# Mutating a nanobody against a bacterial anti-sigma factor antagonist

The starting design is a nanobody that sits against a mostly helical surface of its target, a bacterial anti-sigma factor antagonist.

Target sequence: MELSEKKAGKVTVLTLDGRLDASSATDFKDTIKRLIGNNEKFLVIDMKDVTFVDSTGLGGLISCLRNINKANGEIKISSLRDDVRAIFELTRLHSLFEIFHDEQTAVAHFED

Starting nanobody: EVQLVESGGGLVQAGGSLRLSCVASGIISSFGLHAWYRQPPGNERDWVATIIEDYTLYADSVKGRFTVSRDNAKNTLYLQMNSLEPEDTATYYCWDLFDQIWGQGTLVTVSS

Modelled complex:
């Protein structure tokens, strides 16, 4: 899985490309820990190019939500593909996260 | 062909307990994310519980009474149902992330 970062005002947009699974969960969690350590705690996780998730990857996402909340930050998710969105809906994961259709909408909600 | 098979349903008195099992038949890799749903007679399927790794989520109507668990050595997901009420009467289904399929259901009837 490739990770890329960009800034949109106070918000850091972290784009995930590939599989959010057991092979990538550690790198994802380490990236979030680094961002928190740099006081970058307002995050959008853009998942438009996430093609596969497993339980380890989703567990990693939940762990990051908890760590961001502890840091008095906020994490939002954007651009879930239909098959990944179905997993979130069937499991009620969508009740844990603020999920937006696109990155721009998610970023805009930090400014209000 | 991979199939999920629920079992453990039956007739039970109010206040009683049942343990449901969900077993995958065929080739299976690992369990990490599962959901339980139930369909009361004449109604739509309602979410009951989700397990993701060590995280568990429960519908408010069952919280404190139902417990999900997993035995990876047996490729089996369990739903322990305690303090059953007539309102818990339904066909119970499991859903598995890896295969993205539903089981055939097991009927639970709770009599007063």
């Amino acid at each position: 899985m490739e990770l890329s970062e960009k800034k949109a005002g106070k918000v850091t947009v972290l784009t995930l490309d590939g599989r959010l699974d057991a092979s990538s969960a550690t790198d994802f969690k380490d990236t979030i820990k680094r961002l928190i350590g740099n006081n970058e705690k307002f995050l959008v996780i853009d998942m438009k190019d996430v093609t596969f998730v497993d339980s380890t990857g989703l567990g990693g996402l939940i762990s990051c939500l908890r760590n961001i909340n502890k840091a008095n930050g906020e994490i939002k998710i954007s651009s879930l593909r239909d098959d990944v969105r179905a997993i979130f809906e069937l499991t009620r994961l969508h009740s844990l996260f603020e999920i937006f259709h696109d990155e721009q909408t998610a970023v805009a909600h930090f400014e209000d | 062909e991979v199939q999920l098979v629920e079992s453990g349903g039956g007739l039970v008195q109010a206040g009683g307990s049942l343990r449901l099992s969900c077993v995958a038949s065929g080739i299976i890799s690992s369990f990490g994310l599962h959901a339980w749903y139930r369909q009361p007679p004449g109604n739509e399927r309602d979410w009951v519980a989700t397990i993701i790794e060590d995280y568990t989520l429960y519908a408010d109507s069952v919280k404190g009474r139902f417990t999900v668990s997993r035995d990876n050595a047996k490729n089996t997901l369990y739903l322990q149902m305690n303090s059953l009420e007539p309102e818990d009467t339904a066909t119970y289904y499991c859903w598995d992330l890896f295969d993205q399929i539903w089981g055939q259901g097991t009927l639970v009837t709770v009599s007063s």

Numbering is sequential along each chain and follows no antibody scheme. Every structure and effect on binding here is computed rather than measured.

In the binder's CDR2, I52 rests on target S55, L58 and L93, while E53 meets target S55 and T56. Binder Y55 lies over target G59, I62 and R66, and binder L57 touches target L96. Binder Y37 and T50 hydrogen-bond to the target backbone at L90 and T91, respectively. Around them, binder L33, W47, W95 and L97 meet target T91, R92, L90 and I87, in that order.

Each variant is built on the template, meaning the best design so far, and compared with it.

## E53K

E53K versus the template, in predicted binding: advantage to the template. Binder E53 hydrogen-bonds to target S55 and touches target T56. Lysine reverses the charge and cannot accept a hydrogen bond, which may matter, but the variant cannot be placed reliably enough to tell.

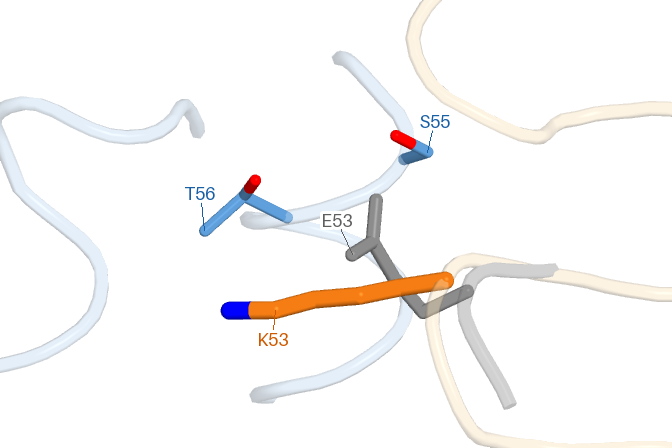
E53K beside target S55 and T56, with the old side chain gray, the new one orange and target residues blue. In every panel, a dashed line is a polar contact in that particular model; only those that persist from model to model count as bonds in the text.

## L33N and I52F

Carrying L33N and I52F, the modelled complex appears far less stable than the template. One mutation puts a polar group where leucine met target T91, and the other adds bulk beside target L58 and L93. Either could be responsible, and the new contacts are uncertain.

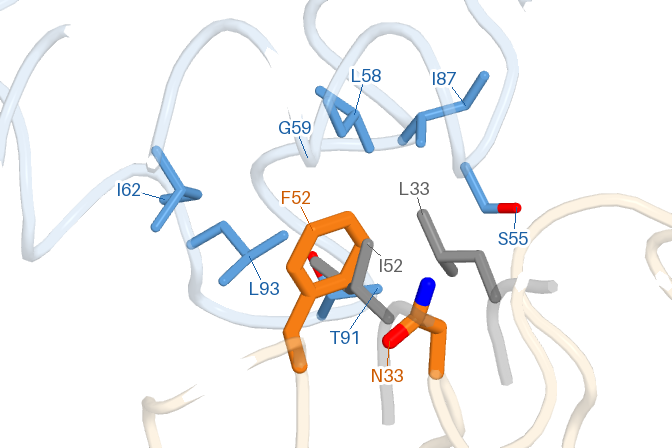
I52F and L33N with target S55, L58, G59, I62, I87, T91 and L93.

## L57M

L57M leaves the binder's predicted hold tighter than the template's. Methionine keeps the contact with target L96 and also reaches target R92, while binder I52 picks up target I62. A longer, flexible side chain seems to suit this spot. L57M joins the template.

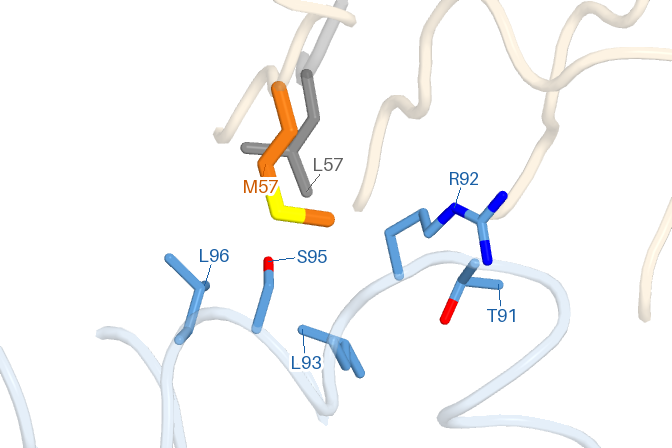
L57M with target T91, R92, L93, S95 and L96.

## W95F

W95F greatly weakens predicted affinity. Both rings lie against target L90, while binder L97 shifts away from target D54 toward L90 and T91. Tryptophan's broader ring may fill space that phenylalanine cannot, though the contacts hardly explain so large a loss.

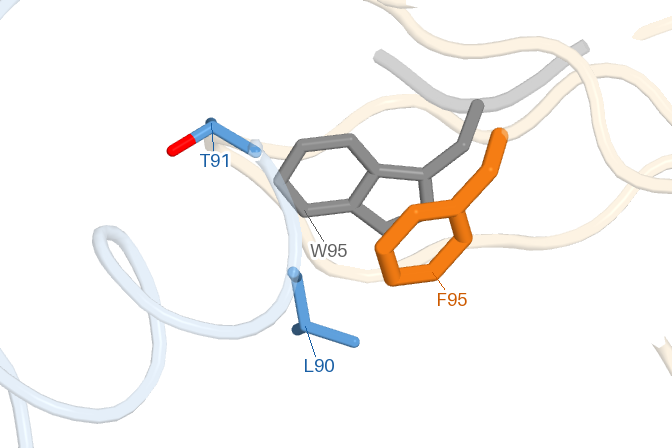
W95F with target L90 and T91.

## I52L and L97G

According to the model, pairing I52L with L97G likely diminishes binding. Binder L52 keeps isoleucine's partners and adds target S55. Binder G97 loses target D54 and only grazes I87. New contacts from binder Y37 and F98 accompany the pair, and neither mutation can be blamed alone.

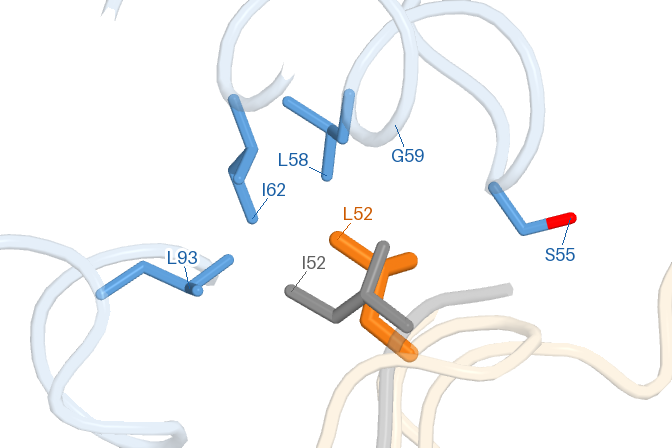
I52L with target S55, L58, G59, I62 and L93.

## G32N, I52L and F98D

The variant with G32N, I52L and F98D is predicted to perform better than the template. Binder G32 only brushed target S55, and binder F98 had no steady partner. Now N32 and D98 both hydrogen-bond to that serine, with D98 also bonding to its backbone. Binder L52 lies on target S55, L58 and G59.

The new bonds plausibly outweigh repulsion between binder D98 and target D54, although no mutation is tested alone. All three join the template.

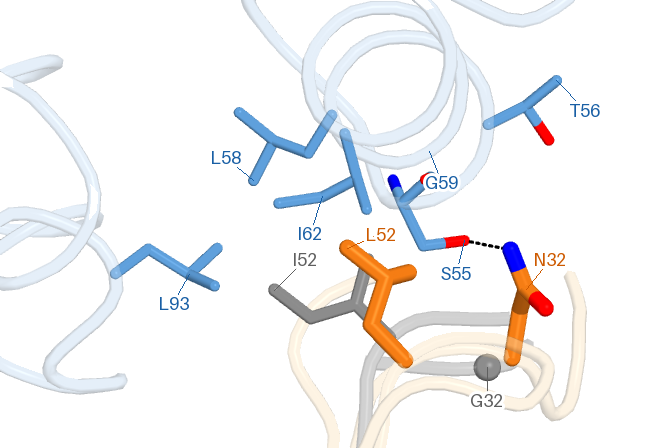
I52L and G32N with target S55, T56, L58, G59, I62 and L93.

## E53F

E53F versus the template: the predicted advantage goes to the variant. In this template, binder E53 merely skims target G59. Phenylalanine covers target S55, T56 and G59, probably because these small residues leave a shallow helix surface on which a flat ring can lie. E53F is kept.

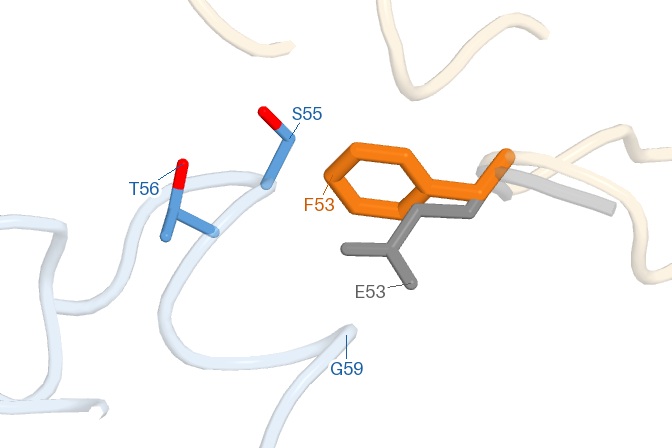
E53F with target S55, T56 and G59.

## T56L

With T56L in the binder, the modelled complex appears about as stable as the template. Neither side chain makes lasting contact with the target, so the extra hydrophobic surface presumably goes unused. Threonine stays.

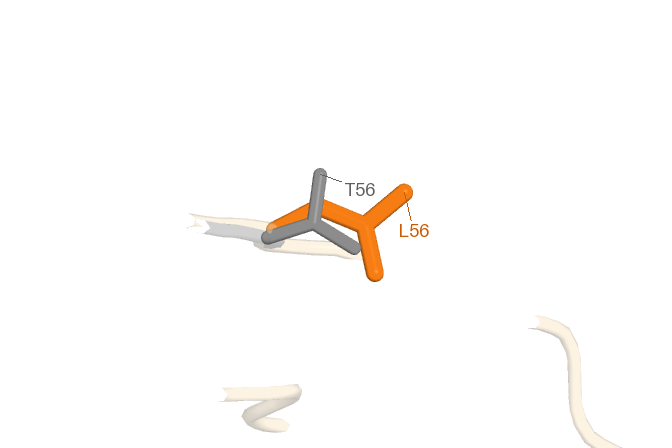
Binder T56L, with no target residue close enough to draw.

## L52K, F53H and D98L

L52K, F53H and D98L together leave the predicted hold far looser, with no dependable placement of the binder. Lysine brings charge to a position facing target L58 and L93, histidine makes the neighboring ring more polar, and leucine cannot reproduce aspartate's hydrogen bonds to target S55. Any of these could contribute.

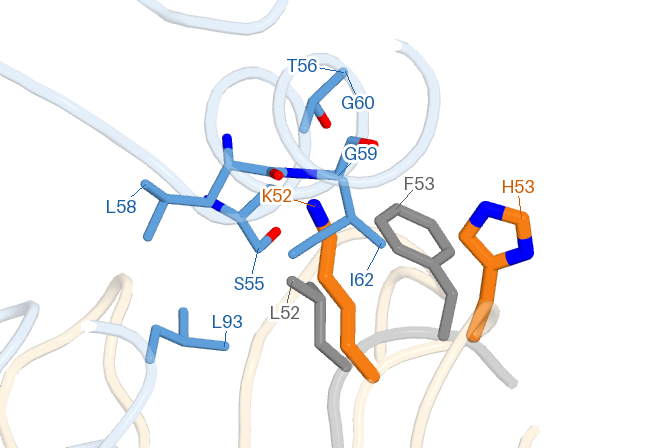
L52K and F53H laid onto the template's pose, with target S55, T56, L58, G59, I62 and L93.

## N32R and L52F

Combining N32R and L52F sharply weakens predicted affinity. Arginine loses asparagine's hydrogen bond to target S55, though the backbone of binder L33 gains one. Binder F52 still reaches target L58 and L93, but binder T50, F53 and W95 lose their packing against target T91, T56 and L90, respectively. The added bulk may disturb how the whole nanobody sits.

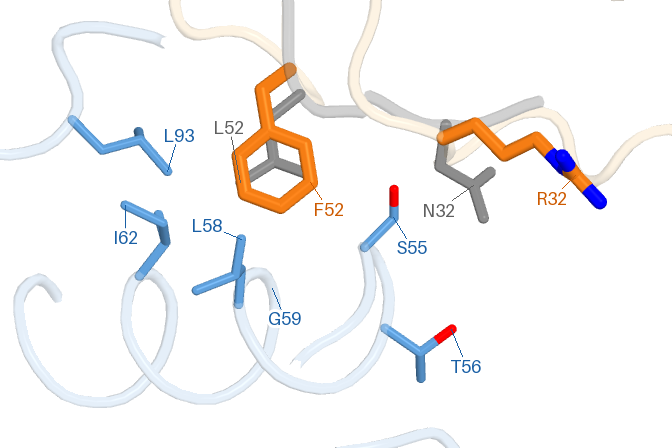
L52F and N32R with target S55, T56, L58, G59, I62 and L93.

## L97N

From what the model says, L97N likely has little effect on binding. Leucine touches target D54, S55 and I87, whereas asparagine only brushes target I87 and T91. A hydrogen bond to target S55 passes from binder N32 to S30, so rearrangement may offset the lost packing. The template is unchanged.

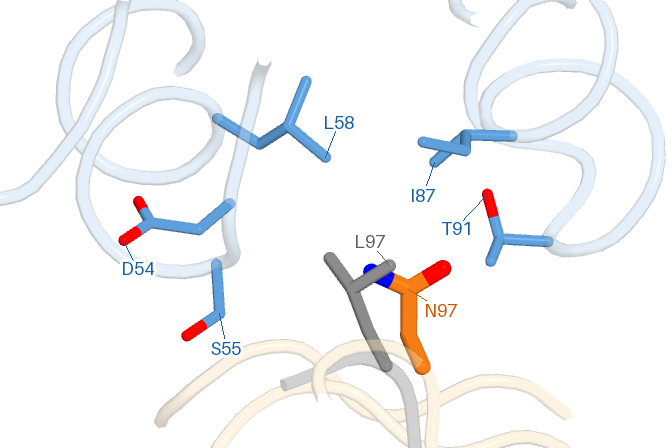
L97N with target D54, S55, L58, I87 and T91.

## L52T and F53Q

The variant with L52T and F53Q is predicted to perform far worse than the template. Threonine trades target S55, L58, G59 and L93 for I62, and glutamine finds no steady partner. Losing so much nonpolar cover over the helix is a likely cause.

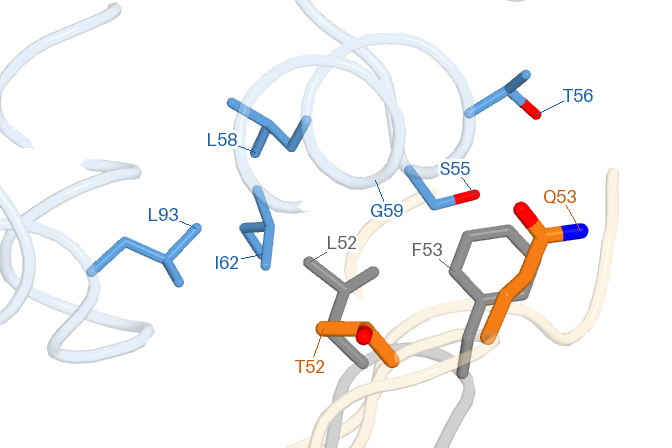
L52T and F53Q with target S55, T56, L58, G59, I62 and L93.

## N32T and D98N

N32T with D98N, against the template: predicted binding favors the template. Both new residues still hydrogen-bond to target S55, and the like charge near target D54 is gone, but neither fits as closely against the serine. Hydrogen bonds alone apparently do not capture what the old pair provides.

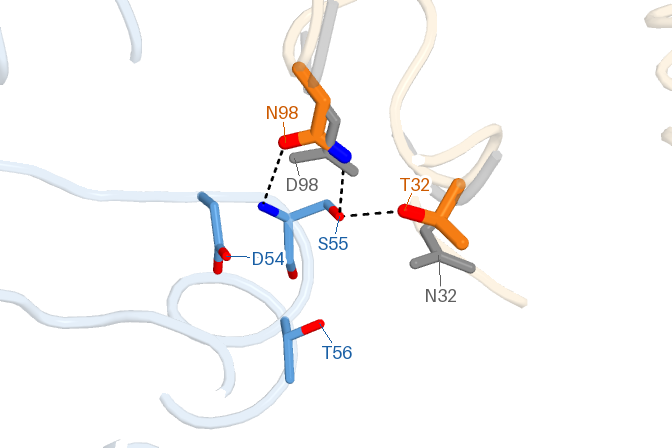
D98N and N32T with target D54, S55 and T56.

## Y55L

Carrying Y55L, the modelled complex appears more stable than the template. The tyrosine by now rests on target L96, while leucine settles against target I62. A compact aliphatic side chain may fit that hydrophobic surface more easily. Y55L is carried forward.

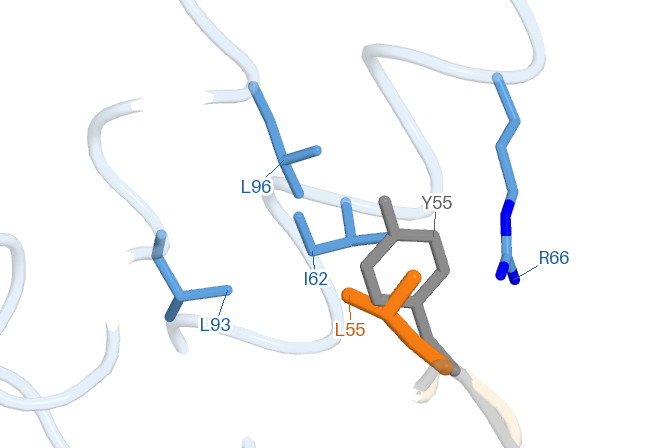
Y55L with target I62, R66, L93 and L96.

## H34A and L97G

H34A and L97G leave the predicted hold tighter, and both enter the template. Binder position 34 has no steady target contact before or after. Glycine gives up leucine's contacts, and binder Q100 takes over target I87. Meanwhile, binder N32 loses its bond to target S55, and binder L52 leaves target G59.

These contacts do not readily explain the gain. L97G also appeared in an earlier losing pair, so its effect may depend on the surrounding sequence.

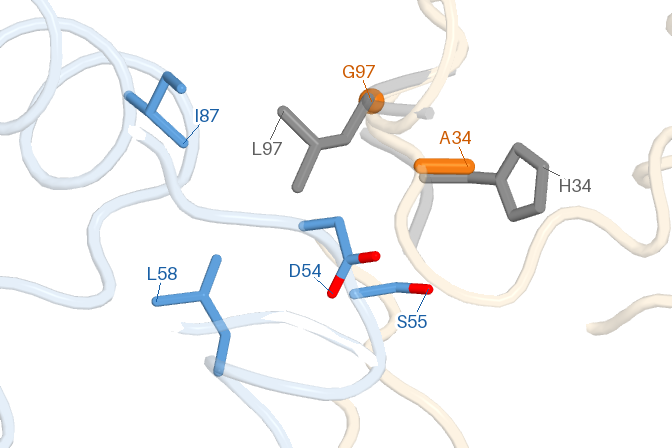
L97G and H34A with target D54, S55, L58 and I87.

## N32S

N32S leaves predicted affinity about as it is. Both small polar side chains make only glancing contact with target S55, so little seems to be at stake. Asparagine stays.

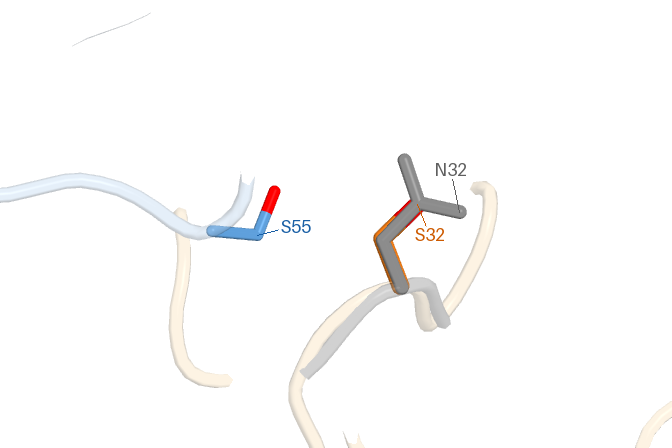
N32S with target S55.

## T50Y, F53M and D98W

By the model's account, combining T50Y, F53M and D98W likely diminishes binding severely. Large rings replace the short side chains that hydrogen-bond to target T91 and S55, and the ring over target G59 is lost. Crowding is plausible, but the variant's position is too uncertain to confirm it.

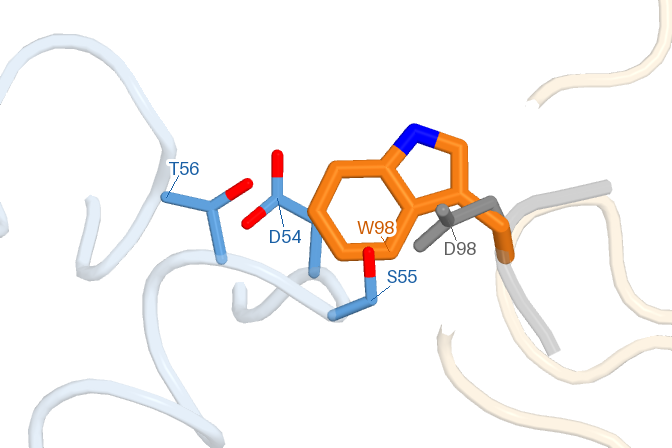
D98W laid onto the template's pose, with target D54, S55 and T56.

## The resulting design

The best design carries G32N, H34A, I52L, E53F, Y55L, L57M, L97G and F98D. It is predicted to bind far better than the starting nanobody, and its interface is modelled with confidence.

Final sequence: EVQLVESGGGLVQAGGSLRLSCVASGIISSFNLAAWYRQPPGNERDWVATILFDLTMYADSVKGRFTVSRDNAKNTLYLQMNSLEPEDTATYYCWDGDDQIWGQGTLVTVSS

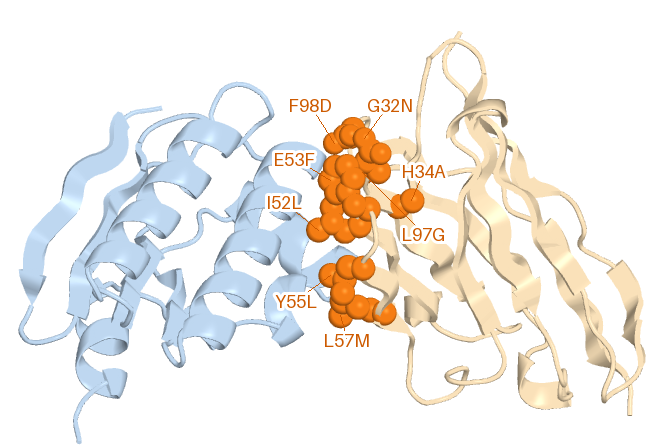
The whole final complex, with the target pale blue, the binder pale orange and the mutated side chains as orange spheres.

## What this target wants from a binder

The predictions favor a hydrophobic CDR2. That means an aliphatic residue at 52 against target L58 and L93, phenylalanine at 53 over target S55, T56 and G59, leucine at 55 on target I62, and methionine at 57 reaching target R92 and L96. Single mutations support the last three choices.

They also favor keeping binder W95 against target L90 and T91, where binder Y37 and T50 bond to the backbone and W47 meets the adjacent target R92. Aspartate at binder 98 appears to suit target S55 despite the nearby negative charge, although it was only tested in combinations. Binder positions 56 and 97 are more forgiving, and 32 accepts asparagine or serine.

The predictions argue against shrinking binder W95 to phenylalanine or placing lysine at 53. Less directly, since the evidence comes from combined mutations, they discourage aromatic, charged or polar residues at binder 52 and bulky ones at 32, 50 and 98.